Engineer: The target is an acyloxyacyl hydrolase from Oxalobacteraceae, or possibly one domain of it, and the binder is a 64-residue minibinder.

Target: MITKTRLPHLLTISLALFMARPALAIDSVSLELGAADQAQIARVGLQSQWQSQWWQSNGTHIGGYWDMTLAQWRGMRFRGQNDVHQNITDIGITPVLRFQADSKKGLFAEVGIGAHLLSDLYDNDGRQFSTRFQFGDHIGIGYVMQNRLTVSLSVQHFSNARIKQPNPGILFGVAKVAYAF

Starting design: MSPEEHLSLPTRIIVLLLREIIDFMKAIVRALKKENQKEYGHGTPMDKAYDKILEELEEMKDGL

This is the structural model for those sequences.
């Protein structure tokens, strides 16, 4: 059977999507630091805001953005051993919905669920991932300041939605600062 | 009407997303349960309430 023909089609589609990338306008850059039981994360991101808005009511609306991220995880108990670290690189893309004032300043709440690819299988303190692919989902609150800065706090979850077992997941608390261009 | 083949892929993606959302809710509840146990110990009414919520979330996921 000719199963090899599907691989070239997937490569072609991937290349076409890469070549379409110039349509994205990058609106901000961010730095995130977070912690979970036996793990830490540092993450940088680029954000591209959507033009569409929904649920306009009483001076507020739902807007959103694409969040494109590169992170480094540090597991603190690799293979269950104290002070043996596991370093994992994580690339991700997340559509984020933000409930905000029409001015886009001040207090907001946001949620997102995105796709992430890890460089390795997380394995710390008996928590073992079975896939490099993970959903990354979060809920957070924050504040857009008048001086181009945004600060926020979120809870960030990763799991593979039982695509493959084991799937223990992991939950980080995350602090974020973003700078708008 | 769209062909029947198209219905299966979007449905599969939606189910995966809903499972992930429920798993996220469970992870938050487990974290709250753990903090409650540190403060008040095991077997309290609130500790049992967290167990009931986790049980209901698992039943919801099993129904997908």
């Amino acid at each position: 059977m000719i199963t090899k023909t599907r691989l070239p089609h997937l490569l072609t589609i991937s290349l076409a999507l890469f070549m379409a990338r110039p349509a994205l306008a990058i609106d901000s850059v961010s730095l995130e630091l977070g912690a979970a039981d036996q793990a830490q994360i540092a993450r940088v991101g680029l954000q591209s805001q959507w033009q569409s808005q929904w649920w306009q009511s009483n001076g507020t609306h739902i807007g959103g953005y694409w969040d494109m991220t590169l992170a480094q995880w540090r597991g603190m108990r690799f293979r269950g051993q104290n002070d043996v670290h596991q370093n994992i690189t994580d690339i991700g893309i997340t559509p984020v919905l933000r409930f905000q004032a029409d001015s886009k300043k001040g207090l907001f709440a946001e949620v997102g669920i995105g796709a992430h690819l890890l460089s390795d299988l997380y394995d710390n303190d008996g928590r073992q991932f079975s896939t490099r692919f993970q959903f990354g989902d979060h809920i957070g609150i924050g504040y857009v300041m008048q001086n181009r800065l945004t600060v926020s706090l979120s809870v960030q979850h990763f799991s593979n939605a039982r695509i493959k077992q084991p799937n223990p997941g992991i939950l980080f608390g995350v602090a974020k600062v973003a700078y708008a261009f | 009407m769209s062909p029947e083949e198209h219905l299966s892929l979007p449905t599969r993606i939606i189910v995966l997303l809903l499972r992930e959302i429920i798993d996220f809710m469970k992870a938050i509840v487990r974290a709250l349960k753990k903090e409650n146990q540190k403060e008040y110990g095991h077997g309290t009414p609130m500790d049992k309430a967290y167990d009931k919520i986790l049980e209901e979330l698992e039943e919801m996921k099993d129904g997908l």

How does the binder sit?

Analyst: Its first helix lies across the target's strands and adjoining loops. Binder Leu16 and Leu17 cover target Phe135, while binder Phe24 rests against target Asp137, His138, Val155, His157 and Leu171. Between them, binder Glu20 hydrogen-bonds to target His157 and the backbone of Ala161, despite sitting near the like-charged Asp137. On the second helix, binder Glu58 and Lys61 meet target Arg162. All structures and outcomes here are computed, not measured.

Engineer: The starting design is our template. Is predicted binding gained or reduced with F24Q/K61R?

Analyst: Reduced, and the variant finds no reliable placement. Binder Gln24 puts a polar amide where a ring covered target Val155 and Leu171, and Arg61 keeps a positive charge at the position facing target Arg162. Either mutation could be responsible.

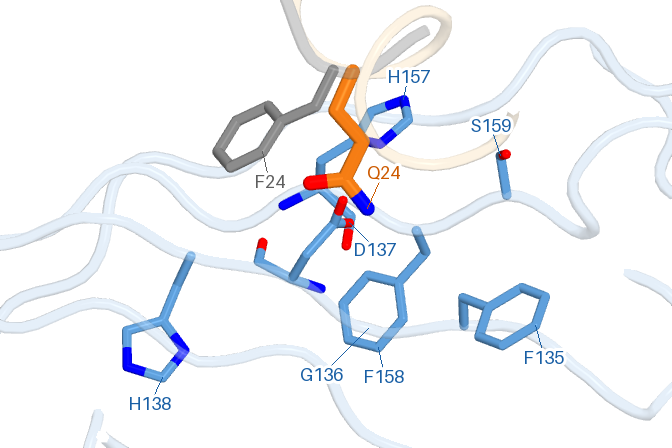
F24Q laid onto the template's pose near target Asp137, His138 and His157, with the old side chain gray, the new one orange and target residues blue. Here and below, any dashes link polar atoms that lie close in one sampled model; the discussion ignores those that don't recur across predictions.

Engineer: With E20I/F24Y, would the modelled complex be more or less stable?

Analyst: Less stable, with its arrangement uncertain. Binder Ile20 cannot make glutamate's hydrogen bonds to target His157 and Ala161. Tyr24 keeps the ring but adds a hydroxyl that the site may not accommodate.

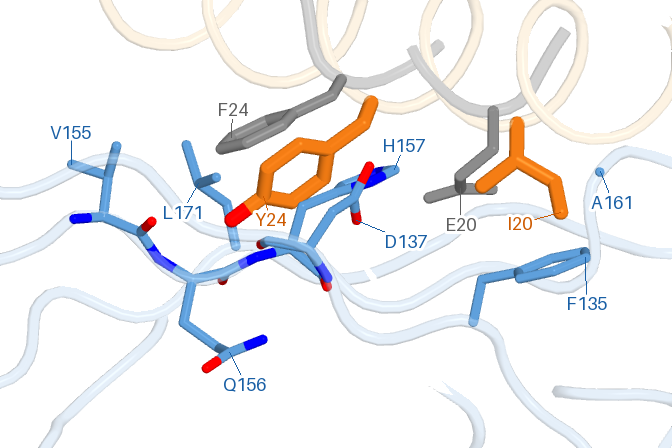
E20I/F24Y laid onto the template's pose near target Phe135, His157 and Leu171.

Engineer: Is L16W/D23N predicted to gain affinity?

Analyst: No, predicted affinity falls, and the docking is unresolved. Binder Leu16 fits against target Phe135 and Ile163, where tryptophan may be too bulky. Binder Asp23, which only grazes target His157, Ser159 and Ala161, also loses its charge.

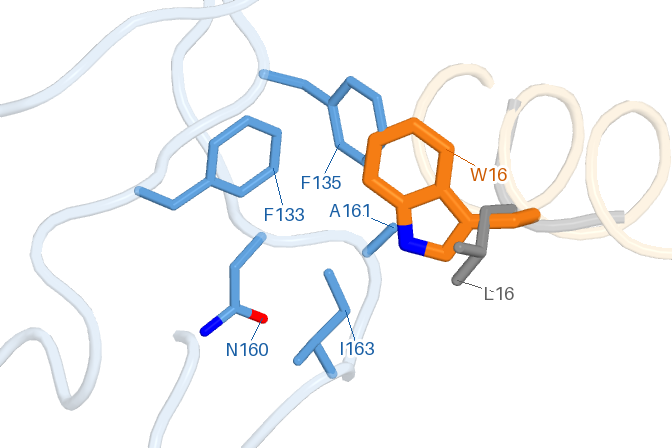
L16W laid onto the template's pose near target Phe135 and Ile163.

Engineer: What is the expected impact of L17F/F24L on binding strength?

Analyst: It is expected to decrease, and no dependable complex emerges. Both binder positions stay hydrophobic, so shape may matter: Phe17 is larger than the leucine touching target Ile113 and Phe135, and Leu24 lacks the flat face that lay against target His157.

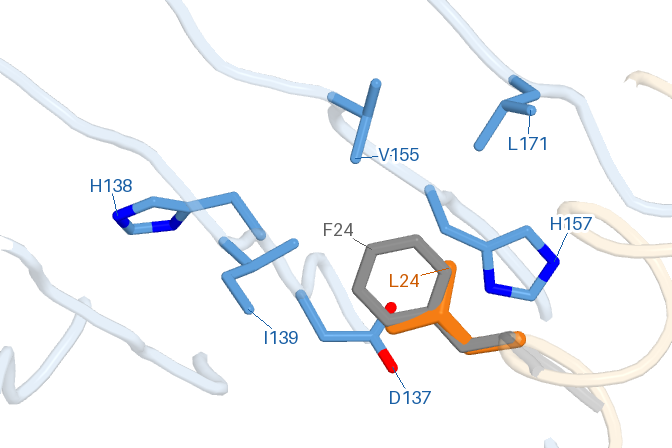
F24L laid onto the template's pose near target Val155, His157 and Leu171.

Engineer: Does L16S/F24N gain or reduce binding?

Analyst: It reduces predicted binding and leaves the binder's position in doubt. Two hydrophobic binder residues become smaller and polar, which probably uncovers target Phe135 and Ile163 at one spot and Val155 and Leu171 at the other.

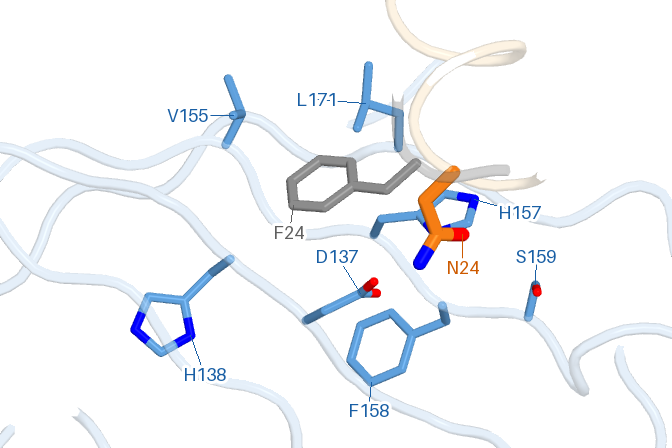
F24N laid onto the template's pose near target Val155, His157 and Leu171.

Engineer: Would L16N/E58R make the complex more or less stable?

Analyst: Less stable in the prediction, without a trustworthy orientation. Binder Asn16 offers little to the oily surface of target Phe135 and Ile163, and Arg58 replaces a salt-bridge partner of target Arg162 with a like charge. Both could contribute.

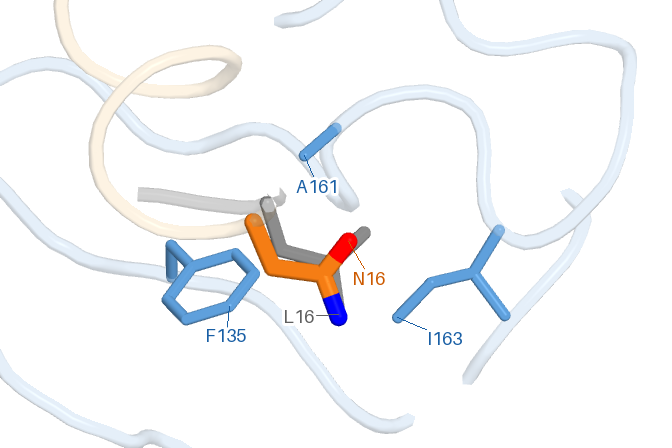
L16N near target Phe135, Ala161 and Ile163.

Engineer: Is Q37R/K61Q a gain-of-affinity pair?

Analyst: Yes, predicted affinity improves greatly, and this becomes the template. Binder Lys61 held a positive charge beside target Arg162, whereas Gln61 keeps the contact and forms a hydrogen bond. Elsewhere, binder Asp23 now hydrogen-bonds to target Ser159 and Asn167, and binder Lys34 forms a salt bridge with target Asp37. Relieving repulsion is a plausible cause. Binder position 37 makes no lasting contact before or after, but its share isn't isolated.

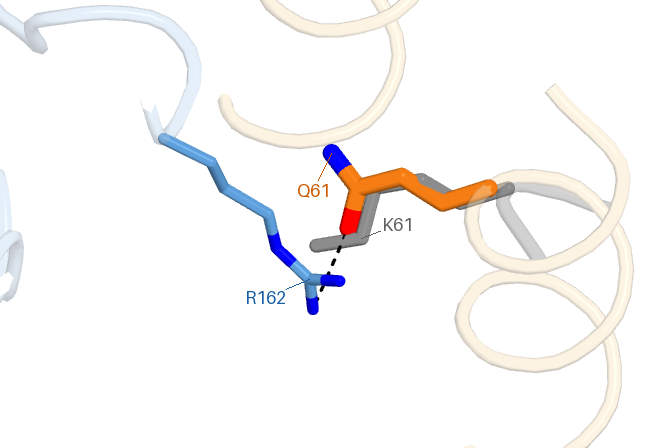
K61Q beside target Arg162.

Engineer: How does E20K/F24P affect binding strength?

Analyst: Predicted strength drops sharply, and no credible complex forms. In this template, binder Glu20 hydrogen-bonds to target Ser159 as well as His157 and Ala161, and lysine cannot accept hydrogen bonds through its side chain. Pro24 removes the ring, which now also reaches target Ile139, and may kink the helix.

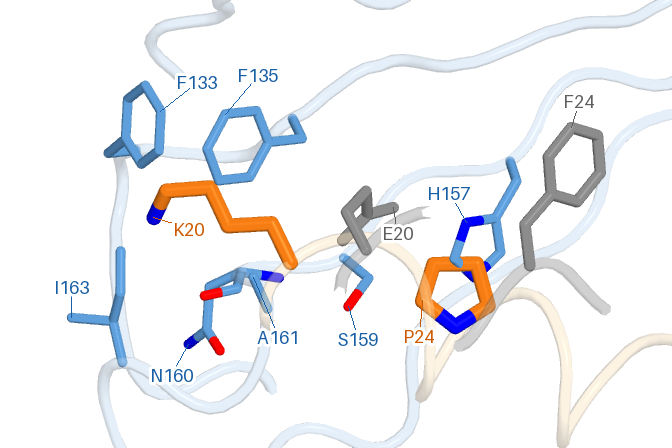
E20K/F24P laid onto the template's pose near target Phe135, His157 and Ser159.

Engineer: Is binding gained or reduced with E20S/D23N?

Analyst: Greatly reduced in the model, with no settled placement. Binder Ser20 is probably too short to reach glutamate's partners, and Asn23 swaps an acceptor oxygen for a donor group at the position bonded to target Ser159 and Asn167.

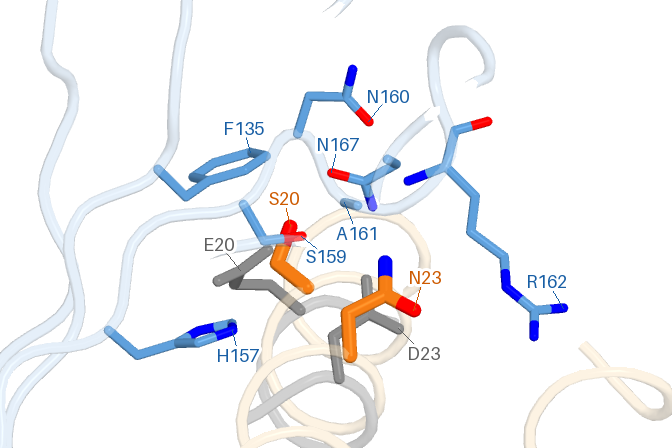
E20S/D23N laid onto the template's pose near target His157, Ser159 and Asn167.

Engineer: If E20F/E58M goes in, is the complex more or less stable?

Analyst: Much less stable, as computed, and its geometry is unclear. Binder Phe20 might suit neighbouring target Phe135, but it cannot replace the hydrogen bonds. Met58 also gives up the salt bridge to target Arg162.

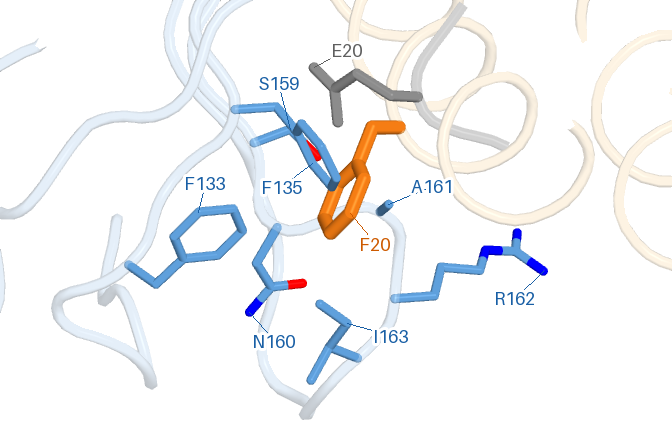
E20F laid onto the template's pose near target Phe135, Ser159 and Ala161.

Engineer: Does E20D/F24T improve affinity?

Analyst: No, predicted affinity falls steeply, and the binder has no convincing position. Binder Asp20 keeps the charge but is one carbon shorter, so it may miss target His157 and Ala161. Thr24 offers far less surface than phenylalanine, so reach alone can't be blamed.

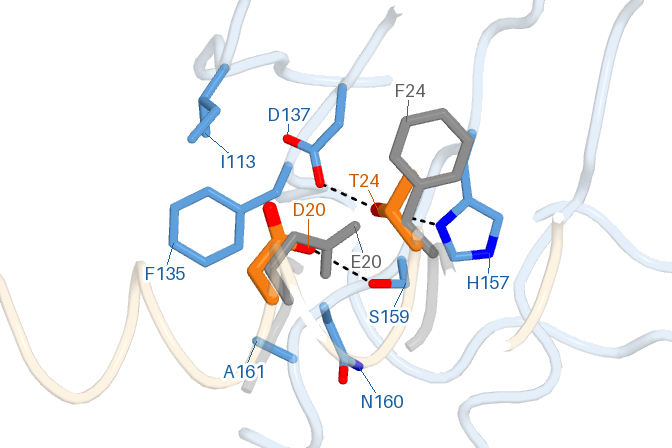
E20D/F24T near target Asp137, His157 and Ser159.

Engineer: What impact does R19W/Q61E have?

Analyst: Predicted binding strength is about unchanged, so the template stays. Binder Trp19 touches target Ala161, as arginine did, and also Arg162. Glu61 trades a hydrogen bond with that arginine for a salt bridge. Binder Leu16, Glu20 and Ala27 add contacts with target Ala161, the Ser159 backbone and Leu171, respectively. The contacts don't explain why these additions bring no benefit.

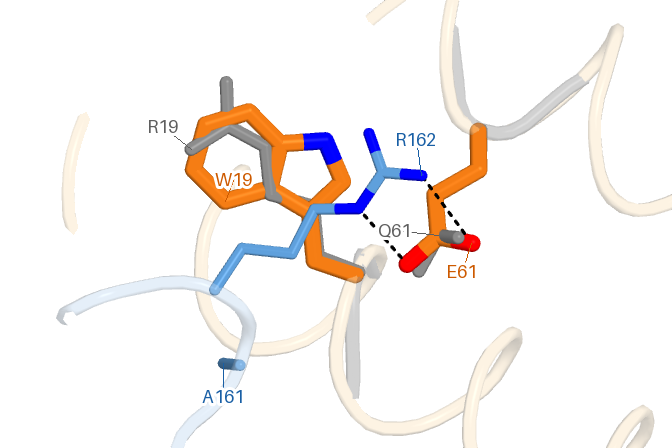
R19W/Q61E near target Ala161 and Arg162, with the template laid onto the new pose.

Engineer: With D23S/F24M, is binding gained or reduced?

Analyst: Reduced, according to the prediction. Binder Ser23 loses the hydrogen bonds to target Ser159 and Asn167, only brushing His157 and Ser159. Flexible Met24 keeps most of the ring's contacts but misses target Leu171. This round can't separate the two losses.

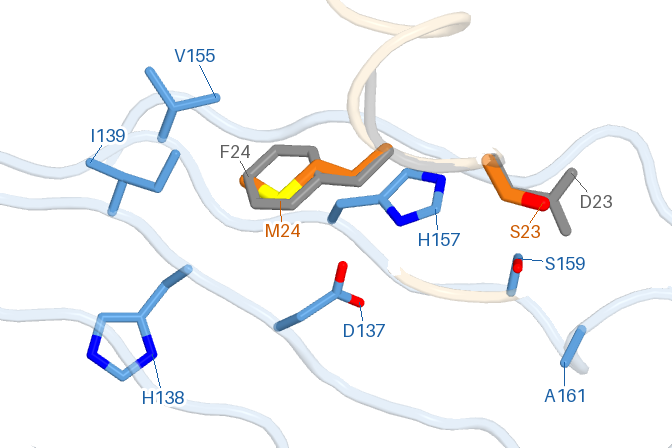
D23S/F24M near target Ile139, Val155, His157 and Ser159.

Engineer: Would the complex be more or less stable with L16H/E20D?

Analyst: It is predicted to be far less stable, with no well-defined docking. Binder His16 is more polar than the leucine against target Phe135 and Ile163, and Asp20 again shortens the hydrogen-bonding side chain. Keeping Phe24 doesn't rescue this pair.

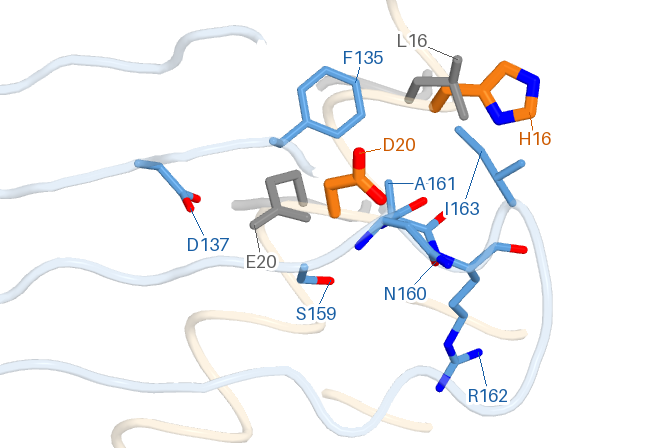
L16H/E20D laid onto the template's pose near target Phe135, Ser159 and Ile163.

Engineer: Does E4S/G63A raise affinity?

Analyst: No, computed affinity is essentially unchanged, and the template stays. Binder position 4 is in a loop and 63 is near the end of the second helix. Neither engages the target steadily, before or after.

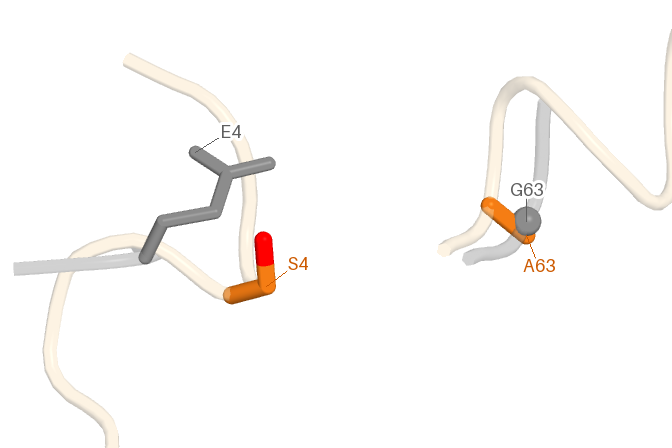
E4S/G63A, with no target residue close enough to draw.

Engineer: What does E59K/Q61E do to binding strength?

Analyst: Predicted strength increases, making this the template. Binder Glu61 again replaces the hydrogen bond to target Arg162 with a salt bridge, while position 59 has no steady target contact as either residue. The charge pairing looks helpful, but Q61E brought no net gain alongside R19W. Either Lys59 helps indirectly here, or Trp19 offset a benefit there, or both.

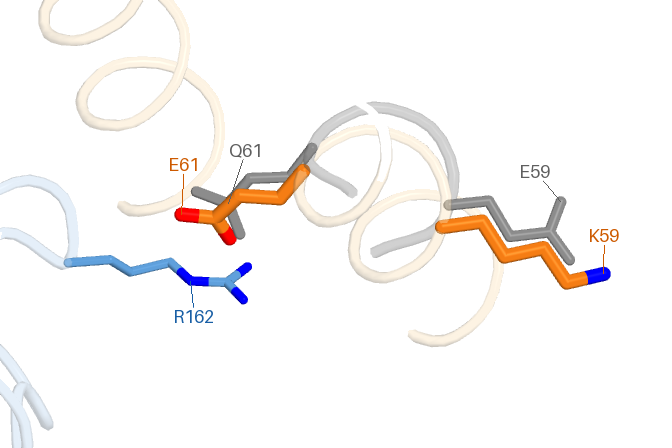
E59K/Q61E near target Arg162.

Engineer: Is binding gained or reduced with A49R/M60E?

Analyst: Predicted binding is gained, and both mutations join the template. These positions on the binder's second helix have no persistent target contact in either design, so contacts don't explain it. The added charges might influence the binder's own fold.

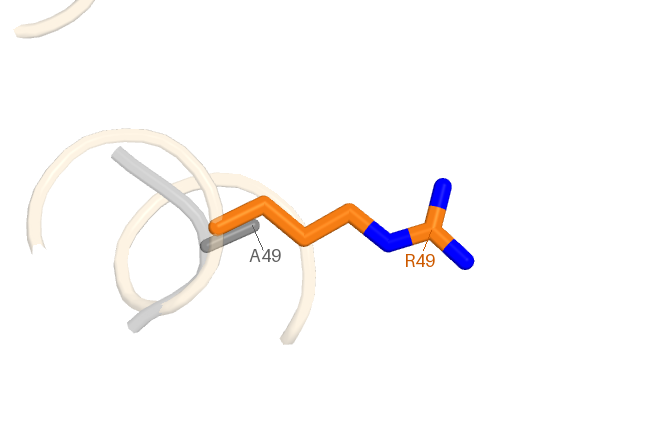
A49R, with no target residue close enough to draw.

Engineer: If D23S/E61F goes in, would the complex be more or less stable?

Analyst: About equally stable in the model, so the template stays. Binder Ser23 again loses the bonds to target Ser159 and Asn167, and binder Arg19 leaves target Ala161. Phe61 lies against target Arg162 without a salt bridge, perhaps compensating through its ring's attraction to the positive charge. Ser23 being tolerated here suggests that Met24 was the costlier half of D23S/F24M, although the templates differ.

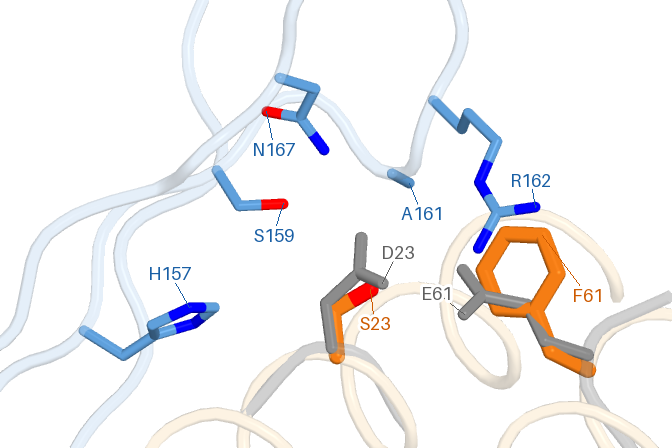
D23S/E61F near target Ser159, Arg162 and Asn167.

Engineer: Which design comes out best overall?

Analyst: The one carrying Q37R/A49R/E59K/M60E/K61E relative to the start. Its predicted binding is far stronger, and its interface is modelled with confidence.

Final design: MSPEEHLSLPTRIIVLLLREIIDFMKAIVRALKKENRKEYGHGTPMDKRYDKILEELEKEEDGL

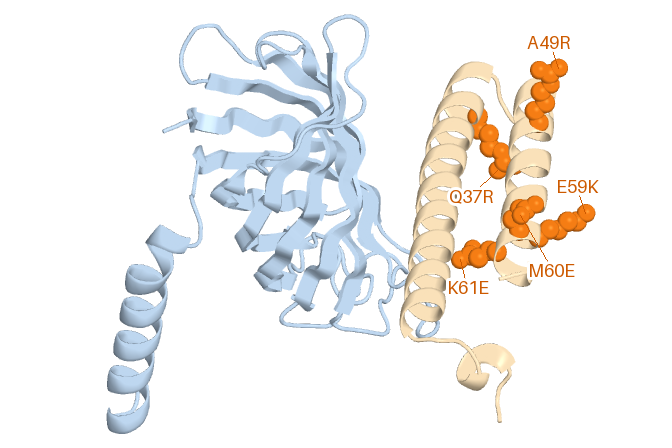
The whole final complex, with the target pale blue, the binder pale orange and side chains that differ from the start as orange spheres.

Engineer: So what does this target want from a binder?

Analyst: The predictions favor keeping three residues on the binder's first helix. Leu16 supplies a medium-sized hydrophobic side chain for target Phe135 and Ile163. Glu20 supplies a long hydrogen-bond acceptor for target His157, Ser159 and the Ala161 backbone. Phe24 supplies an aromatic face for the strand surface around target Ile139, Val155, His157 and Leu171. Every variant altering one of these fares worse, even with conservative replacements, though each carries a second mutation.

Around that core, binder Ile21 and Ala27 touch target Ile113 and Leu171, and binder Lys34 pairs with target Asp37. Binder Asp23 bonds to target Ser159 and Asn167 but appears less essential.

Facing target Arg162, the predictions favor an acidic or neutral side chain at binder position 61. Glutamine, glutamate and phenylalanine all appear in well-performing designs, and the final one forms salt bridges there through binder Glu61 and Asp62. The changes to avoid are positive charge at 61, polar or oversized residues at 16, a shortened or nonpolar side chain at 20, and loss of the phenylalanine at 24.